Client: The target is an amidase domain-containing protein.

Target sequence: MGAAAGAGASLAGSPTAAYAAPDQNDQGPDNFNEATIAQLQAAMANRQTSAVELTNFYLNRIQAIDERGPHLNSVIELNPDALAMAQAADASRRRGRVLGPLHGIPVLLKDNIDTGDKMQTSAGSFALVGQPAVRDSTVAAKLRAGGAVILGKANLSEWANFRSFGSSSGWSGRGGQCNNPYAIDRNPCGSSSGSGAAVSANLCAVALATETDGSIVCPAHMSGVVGIKPTVGVTSRAGVVPISHTQDTIGPHARTVADAAAVLTVIASQTFDGRDPVRQA

Starting minibinder: MTLREALEKYLPERAEEILQAYEEIIDTDLVQQVGDIYFARHGNLVLFWRLDEEGDVEVVALAFLPDHH

Predicted complex (target, then binder):
């Protein structure tokens, strides 16, 4: 009757009709919660869910999973305006305006990526906590223009390991130790540790990470997710704290290749950015 | 570069098959598209590309996925 992603046998009574065929899916607790972007978009288009409902779902998971005991510590700061953004995305959809493949999709951004809002961009360091960034990084602006819900900032290795080679990967002073979701006594590699761990644990639909040398790919591998390092120059570095060198790239952590492609479609840039030091290429 | 040139460079073992699927607009999971990003896979290697305004390929990423994702 309903799709497997729907409530299924959510009715109080026996779902005899829906149960007439054997269960075809391993529907463990995470299968419904690990919907692809395409599935989430179909559900929102059919009014089976909303950006507000999805955002609340992820906020509740972060509180339950990320903040307890020695668990992940993958999220360093939540966006106090996330629900307002979700409400705006839902309103836009009701008017027939879907802005792209990430419309209404909750996204985490590594904490070295500027957002021009109430959140800090600290790269995990208390030394940078103070005033929020004056304006969005180019990738954050593209997410916002595409209707994505910026859920918060992801933990990382502080300064992407620039400041200290003696600290464990995934540790920052502000966010503490991010843990590997599959083996809590092991770190998740870095420097994009929180992005990988949060995606793996279904605390967001997708996340942005950065890499100079291995910082997207290694944490993706250690957390069991897809991490894509775009060709240098495909995604703008404007408004990203220059943690290693000017050769940093921004790319997605996602649970599927198609979801990574959805992020790339939004954040990849071929245009000149007014904040790019080389305005004329 | 042309799509043929990119496929021959990055996914040579499946280049003709992928190119044929792309040119004939056959959705066979060999070539998939999300927005303006295309991707194709052979084994653990995934090529992501898009077309510029002149119709030439821009390679967006080449990714190695050692496990089945």
């Amino acid at each position: 009757m309903g799709a497997a992603a729907g409530a299924g046998a959510s009715l109080a009574g026996s779902p005899t009709a829906a149960y007439a065929a054997p269960d075809q899916n391993d529907q463990g607790p995470d299968n419904f919660n690990e919907a692809t972007i395409a599935q989430l978009q179909a559900a929102m288009a059919n009014r089976q869910t909303s950006a507000v409902e999805l955002t609340n779902f992820y906020l509740n998971r972060i509180q339950a999973i990320d903040e307890r005991g020695p668990h992940l510590n993958s999220v360093i700061e939540l966006n106090p305006d996330a629900l307002a953004m979700a409400q705006a995305a839902d309103a836009s959809r009701r008017r027939g305006r879907v802005l792209g493949p990430l419309h209404g999709i909750p996204v985490l951004l590594k904490d070295n990526i500027d957002t021009g809002d109430k959140m800090q961009t600290s790269a995990g360091s208390f030394a940078l906590v103070g005033q929020p960034a004056v304006r969005d990084s180019t990738v954050a602006a593209k997410l916002r223009a595409g209707g994505a819900v910026i859920l918060g900032k992801a933990n990382l290795s502080e300064w992407a390991n620039f400041r200290s080679f003696g600290s464990s990967s995934g540790w920052s002073g502000r966010g503490g130790q991010c843990n590997n979701p599959y083996a809590i006594d092991r770190n998740p590699c870095g420097s994009s540790s929180g992005s990988g761990a949060a995606v793996s644990a279904n605390l967001c639909a997708v996340a942005l990470a950065t890499e100079t040398d291995g910082s997207i790919v290694c944490p993706a591998h250690m957390s069991g997710v897809v991490g894509i390092k775009p060709t240098v120059g495909v995604t703008s570095r404007a408004g990203v704290v220059p943690i290693s060198h000017t050769q940093d790239t921004i790319g997605p952590h996602a649970r599927t290749v198609a979801d990574a492609a959805a992020v790339l479609t939004v954040i990849a840039s071929q245009t000149f950015d007014g904040r790019d030091p080389v305005r004329q290429a | 570069m042309t799509l043929r040139e990119a496929l021959e460079k990055y996914l040579p073992e499946r280049a003709e098959e992928i190119l044929q699927a792309y040119e004939e607009i056959i959705d066979t999971d060999l070539v998939q598209q999300v927005g303006d990003i295309y991707f194709a896979r052979h084994g653990n290697l995934v090529l992501f590309w898009r077309l510029d305004e002149e119709g030439d390929v821009e390679v967006v990423a080449l990714a190695f996925l050692p496990d089945h994702h």

Consultant: Every structure and binding outcome here is a computed prediction, not a measurement.

Client: The first trial changes binder phenylalanine 39 to isoleucine and glutamate 58 to serine. What is the expected affinity change?

Consultant: Phe39, on strand 2, rests against target Val257, Ala258 and Ala261; Glu58, on strand 4, grazes target Val234 and Gln270. A decrease is expected, so the starting design remains the current lead. Ile39 loses Ala258, and Ser58 makes no lasting contact. Isoleucine may cover this nonpolar helix less well, though either mutation could be responsible.

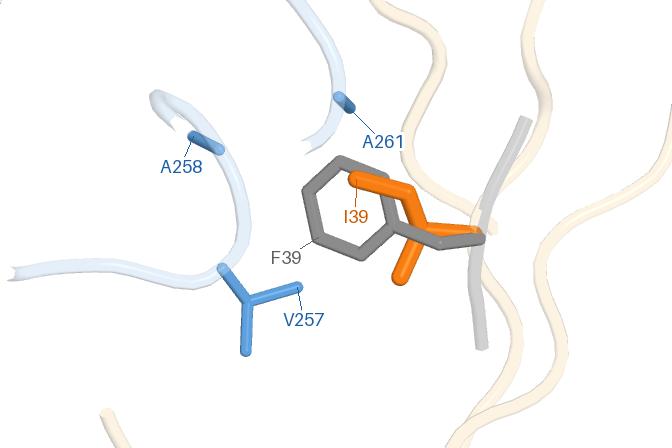
Phenylalanine 39 (gray) to isoleucine (orange), with target Val257, Ala258 and Ala261 (blue). Dashes in these pictures mark polar contacts in a single prediction; only those that persist from model to model count as bonds in the text.

Client: Could arginine 50 to glutamate, with aspartate 52 to glutamine, cost the binder some grip?

Consultant: On strand 3, Arg50 hydrogen-bonds to and leans on target Gln270, which Asp52 only brushes. Yes, the predicted grip loosens. Those contacts survive, but the binder shifts: its Val46 meets target Val257, and its Asp36 stops hydrogen-bonding to target Thr265. That lost bonding may explain the decline.

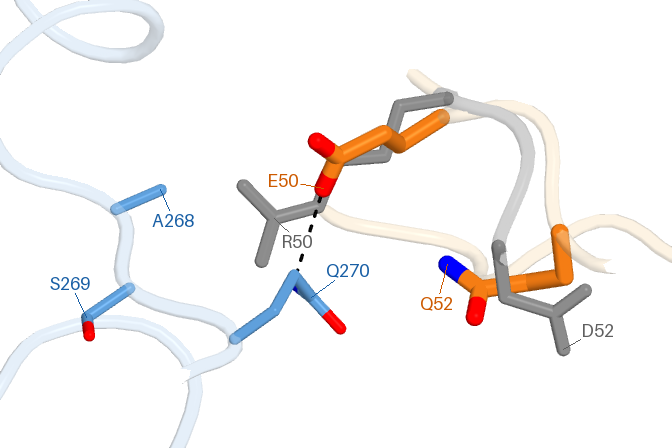
Arginine 50 to glutamate and aspartate 52 to glutamine, with target Ala268, Ser269 and Gln270.

Client: What's the verdict on valine 34 to alanine plus glutamate 58 to arginine?

Consultant: Binder Val34, on strand 1, sits against target Ala261 and Ala262; Glu58 is peripheral. Unfavorable: much weaker predicted binding. No reliable placement emerges, so new contacts are unknown. Alanine may be too small there, but Arg58 could also contribute.

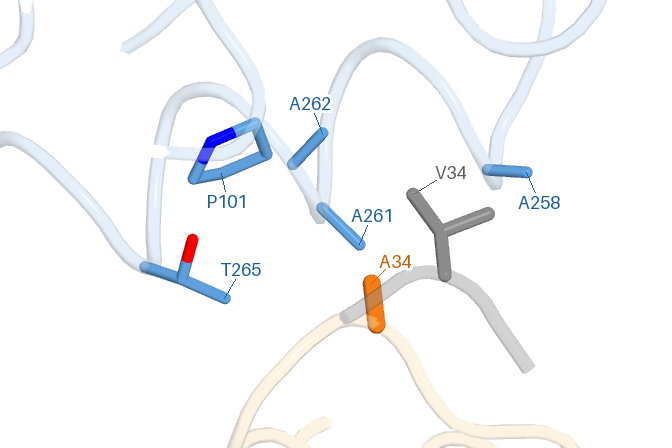
Valine 34 to alanine, with target Ala261, Ala262 and Thr265.

Client: Is a variant with valine 34 to threonine and arginine 50 to methionine going to bind worse?

Consultant: The valine meets those same target alanines, and the arginine target Gln270. Yes, far worse in the prediction, with no dependable binding position. Threonine has valine's shape but adds a hydroxyl, so both Val34 replacements may weaken nonpolar packing. Neither is tested alone.

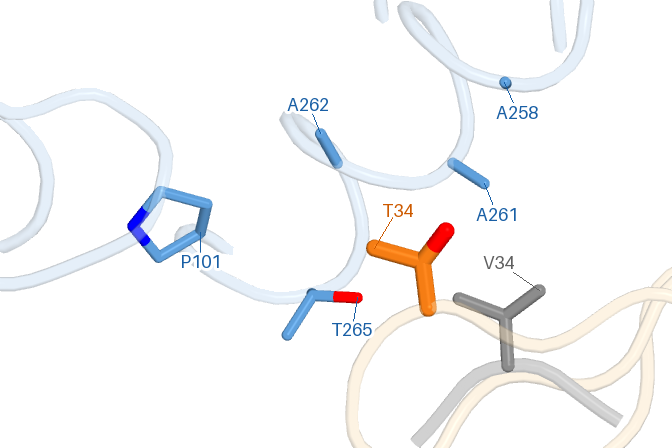
Valine 34 to threonine, with target Ala261, Ala262 and Thr265.

Client: Briefly, what is the expected effect of isoleucine 37 to serine with arginine 41 to tryptophan?

Consultant: On strand 2, Ile37 lies against target Leu264 and Thr265, while Arg41 skims target Val257. The pair is expected to diminish binding greatly. Ser37 hydrogen-bonds to Thr265 but leaves Leu264, and Trp41 settles on Val257. The binder moves, losing hydrogen bonds from Asp36 to target Thr265 and from Val59 to target Thr231. A small polar residue probably cannot replace isoleucine's hydrophobic bulk.

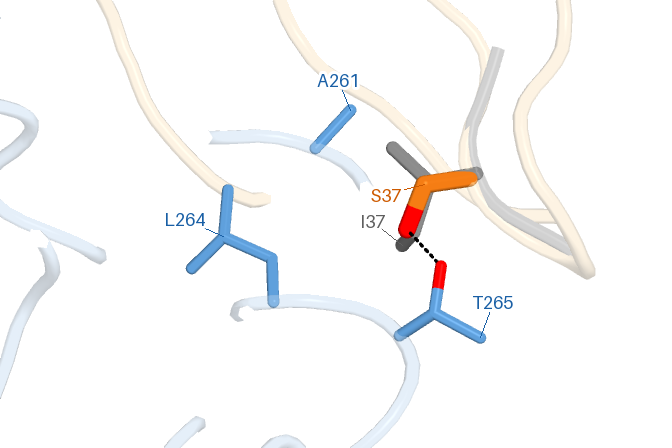
Isoleucine 37 to serine, with target Ala261, Leu264 and Thr265.

Client: Phenylalanine 39 to methionine and glutamate 58 to phenylalanine: keep or toss?

Consultant: Phe39 covers target Val257, Ala258 and Ala261, while Glu58 hardly reaches the target. Toss; predicted binding worsens sharply. The complex is too uncertain to read, but flexible methionine may be a poor substitute for a flat, rigid ring.

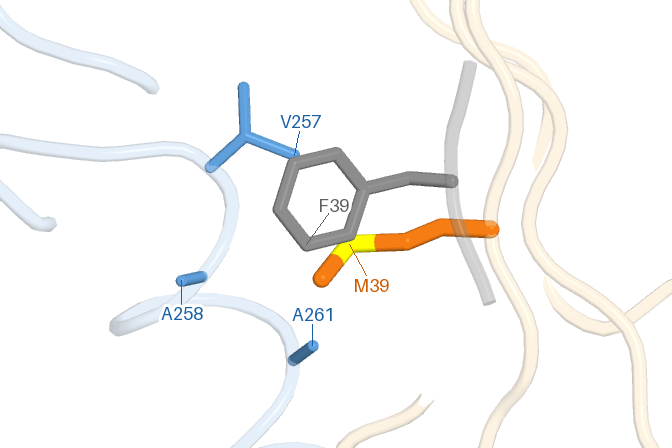
Phenylalanine 39 to methionine, with target Val257, Ala258 and Ala261.

Client: What affinity change is expected from phenylalanine 39 to lysine with glutamate 58 to arginine?

Consultant: These replace the same helix-covering ring and peripheral glutamate. A large decrease is expected, again without a trustworthy placement. Lysine would bring a charge onto a nonpolar patch, a plausible penalty, although arginine's share is unknown.

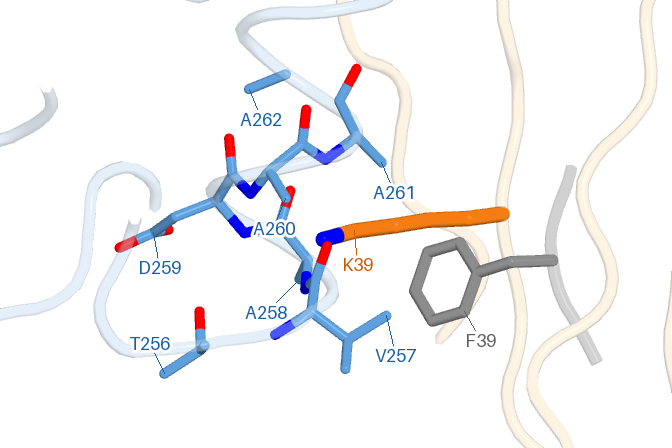
Phenylalanine 39 to lysine, overlaid on the earlier design's pose, with target Val257, Ala258 and Ala261.

Client: Could phenylalanine 39 to leucine and valine 60 to alanine cost some grip?

Consultant: Phe39 covers the Val257 patch. Val60, on strand 4, nestles against target Val234 and Leu264 and hydrogen-bonds backbone to backbone with target Thr231. Yes, the modelled grip loosens. The binder shifts, Leu39 only grazes its patch, and Ala60 keeps the hydrogen bonding but loses the packing. Both side chains seem too small.

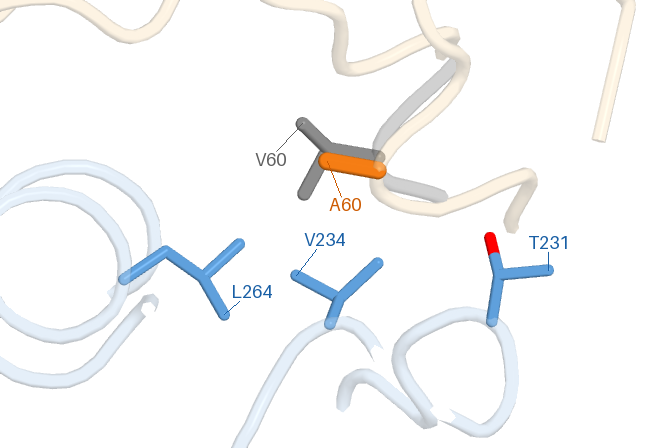
Valine 60 to alanine, with target Thr231, Val234 and Leu264.

Client: What's the verdict on aspartate 36 to serine and histidine 69 to phenylalanine?

Consultant: Both occupy binder loops: Asp36 hydrogen-bonds to target Thr265, and His69 touches target Gly224, Val225 and Val226. Favorable: stronger predicted binding, making this the current lead. Ser36 retains just the backbone hydrogen bond, and Phe69 keeps histidine's partners. Binder Leu65 gains target Ile228, while binder Phe48 loses target Ala261. The more hydrophobic ring may suit the valines, though serine could also help.

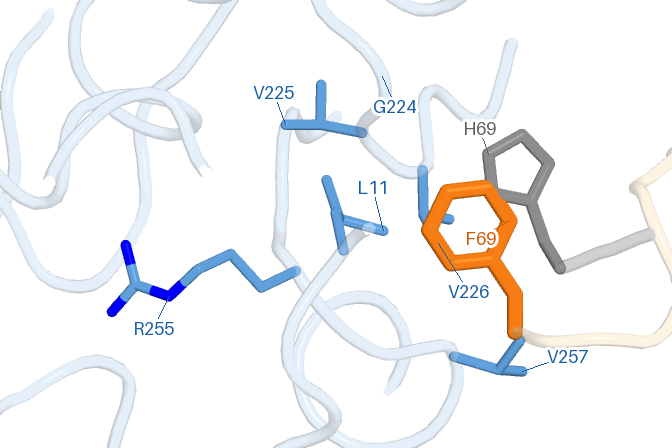
Histidine 69 to phenylalanine, with target Gly224, Val225 and Val226.

Client: With tyrosine 22 to phenylalanine and glycine 43 to glutamate, will the current lead bind worse?

Consultant: Neither Tyr22, in helix 2, nor Gly43, in a loop, consistently touches the target. No, it is predicted to bind better, and both mutations carry forward. The new residues make no steady contact either. Binder Phe48 regains target Ala261 and Phe69 loses target Gly224, but the contacts don't clearly explain the gain.

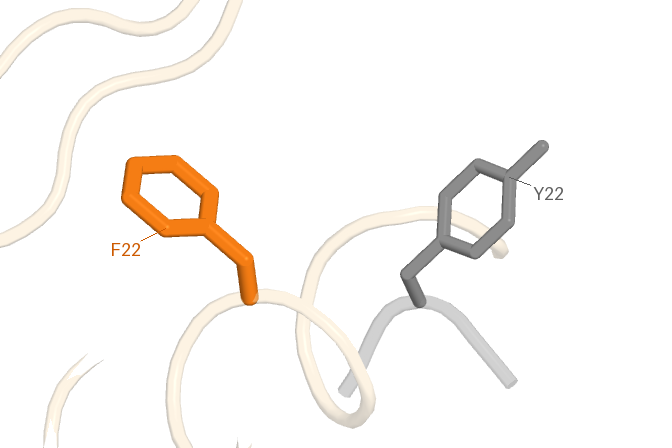
Tyrosine 22 to phenylalanine, with the old binder overlaid on the new pose and no target residue close enough to draw.

Client: In short, what should tyrosine 10 to valine and glutamate 53 to arginine do?

Consultant: Tyr10, in helix 1, leans on target Thr231; loop residue Glu53 has no regular target partner. They are expected to have essentially no effect on binding, so the current lead stands. Neither replacement engages the target, suggesting that the tyrosine's contact is dispensable.

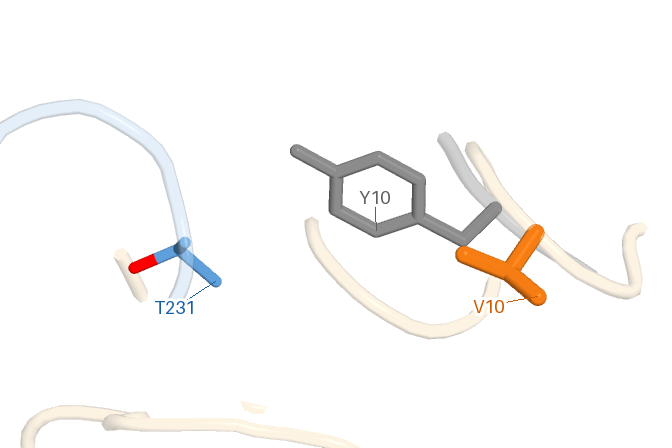
Tyrosine 10 to valine, with target Thr231.

Client: Arginine 50 to proline and glutamate 58 to aspartate: keep or toss?

Consultant: In the current lead, Arg50 rests on target Gln270, and Glu58 has no stable contact. Toss; predicted binding worsens. Neither new residue holds onto the target. Proline lacks a backbone amide hydrogen and may disturb strand 3.

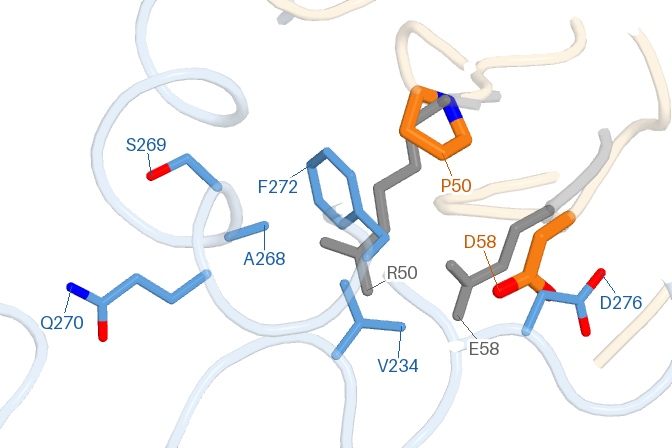
Arginine 50 to proline and glutamate 58 to aspartate, with target Val234, Ser269 and Gln270.

Client: What is the expected affinity change for valine 60 to isoleucine with phenylalanine 69 to histidine?

Consultant: Val60 contacts target Thr231, Val234 and Leu264; Phe69 covers target Val225 and Val226. A large decrease is predicted. Ile60 keeps its partners, but His69 disengages and the binder shifts, separating Ser36 from target Thr265 and Arg50 from target Gln270. Extra bulk at 60 may displace the binder, or the more polar ring may hold less well.

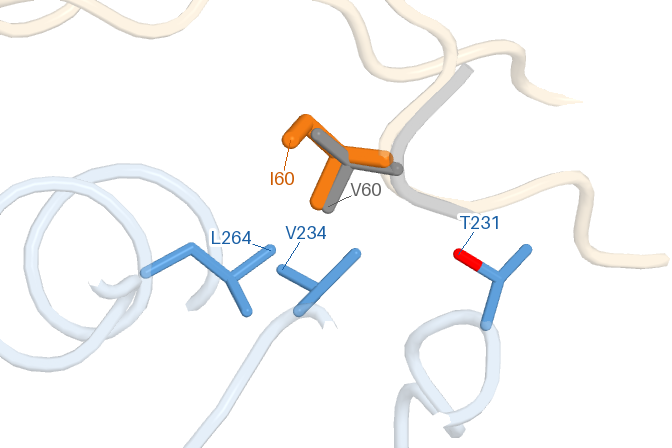
Valine 60 to isoleucine, with target Thr231, Val234 and Leu264.

Client: Could isoleucine 18 to tyrosine and glutamate 58 to aspartate cost some grip?

Consultant: Neither Ile18, in helix 2, nor Glu58 maintains contact with the target. No, the predicted grip tightens, and this becomes the current lead. The replacements also lack steady contacts, and binder Arg50 stops resting on target Gln270, so the gain is unexplained. Since Asp58 is tolerated here, proline is the likelier culprit in their shared trial.

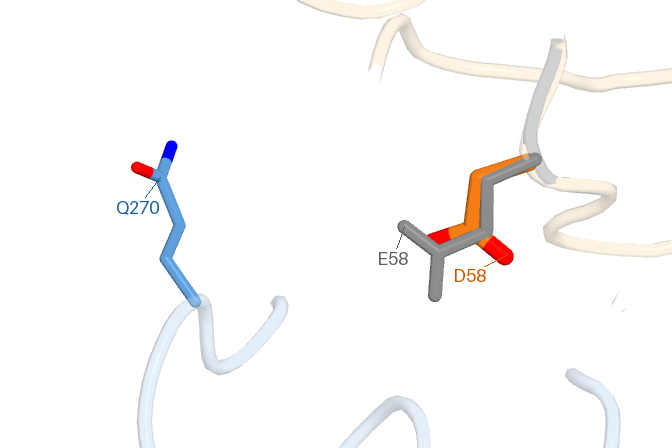
Glutamate 58 to aspartate, with target Gln270.

Client: What's the verdict on phenylalanine 48 to leucine and alanine 61 to proline?

Consultant: Phe48, on strand 3, spans target Ile228, Val257, Ala261 and Leu264; Ala61, on strand 4, skims the target loop from Ile228 to Thr231. Unfavorable: much weaker predicted binding. Leu48 scarcely reaches the ring's partners. Pro61 presses on target Ile228 and Pro230, and binder Val46 gains target Val257, while Tyr10 leaves target Thr231. Losing the central ring probably outweighs the additions, though proline may also strain its strand.

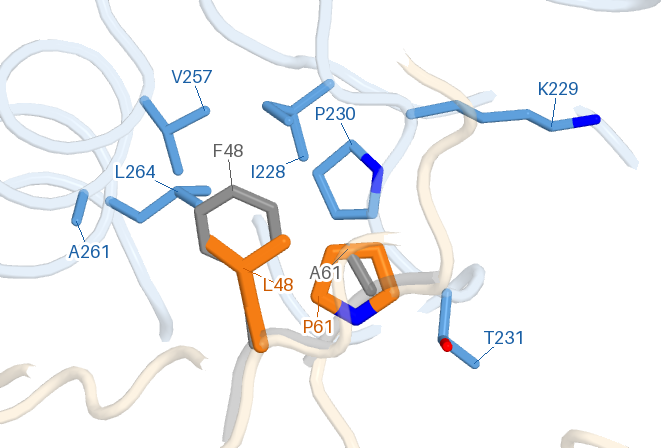
Phenylalanine 48 to leucine and alanine 61 to proline, with target Ile228, Pro230, Val257, Ala261 and Leu264.

Client: Which design is best overall?

Consultant: The one combining isoleucine 18 to tyrosine, tyrosine 22 to phenylalanine, aspartate 36 to serine, glycine 43 to glutamate, glutamate 58 to aspartate and histidine 69 to phenylalanine. It is predicted to bind far better than the start, with a confidently modelled interface.

Final sequence: MTLREALEKYLPERAEEYLQAFEEIIDTDLVQQVGSIYFARHENLVLFWRLDEEGDVDVVALAFLPDHF

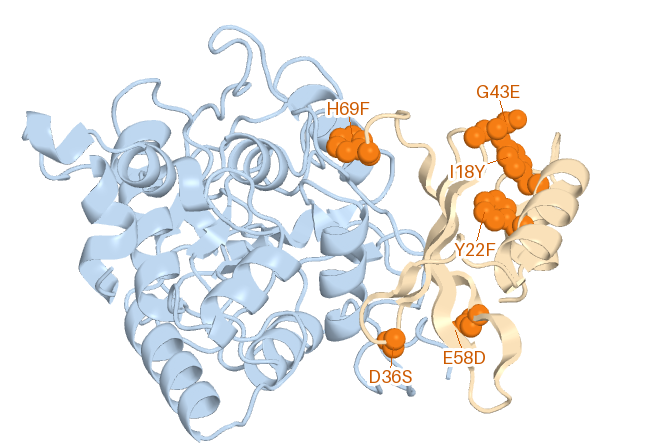
The final complex, with the target pale blue, the binder pale orange and side chains differing from the start as orange spheres.

Client: What does this target want from a binder?

Consultant: The predictions favor hydrophobic strands against the target helix from Val257 to Thr265: aromatic rings at binder positions 39 and 48, and branched nonpolar side chains at 34 and 37. Valine suits position 60, fitting against target Val234 and Leu264 while its backbone bonds to target Thr231. Binder Leu65 and Phe69 give nonpolar cover to the target loop around Val226.

Polar contacts complete the interface, with backbone hydrogen bonds linking binder Val34 and Ser36 to target Thr265. Binder Arg50 bonds to the backbone of target Ser269, although it lies near the like-charged target Arg279. Positions without direct contacts can matter too.

Because the mutations come in pairs, individual preferences remain inferences. Still, the predictions argue against replacing the rings at 39 and 48, making 34 or 37 smaller or polar, resizing Val60, or putting proline into the binding strands.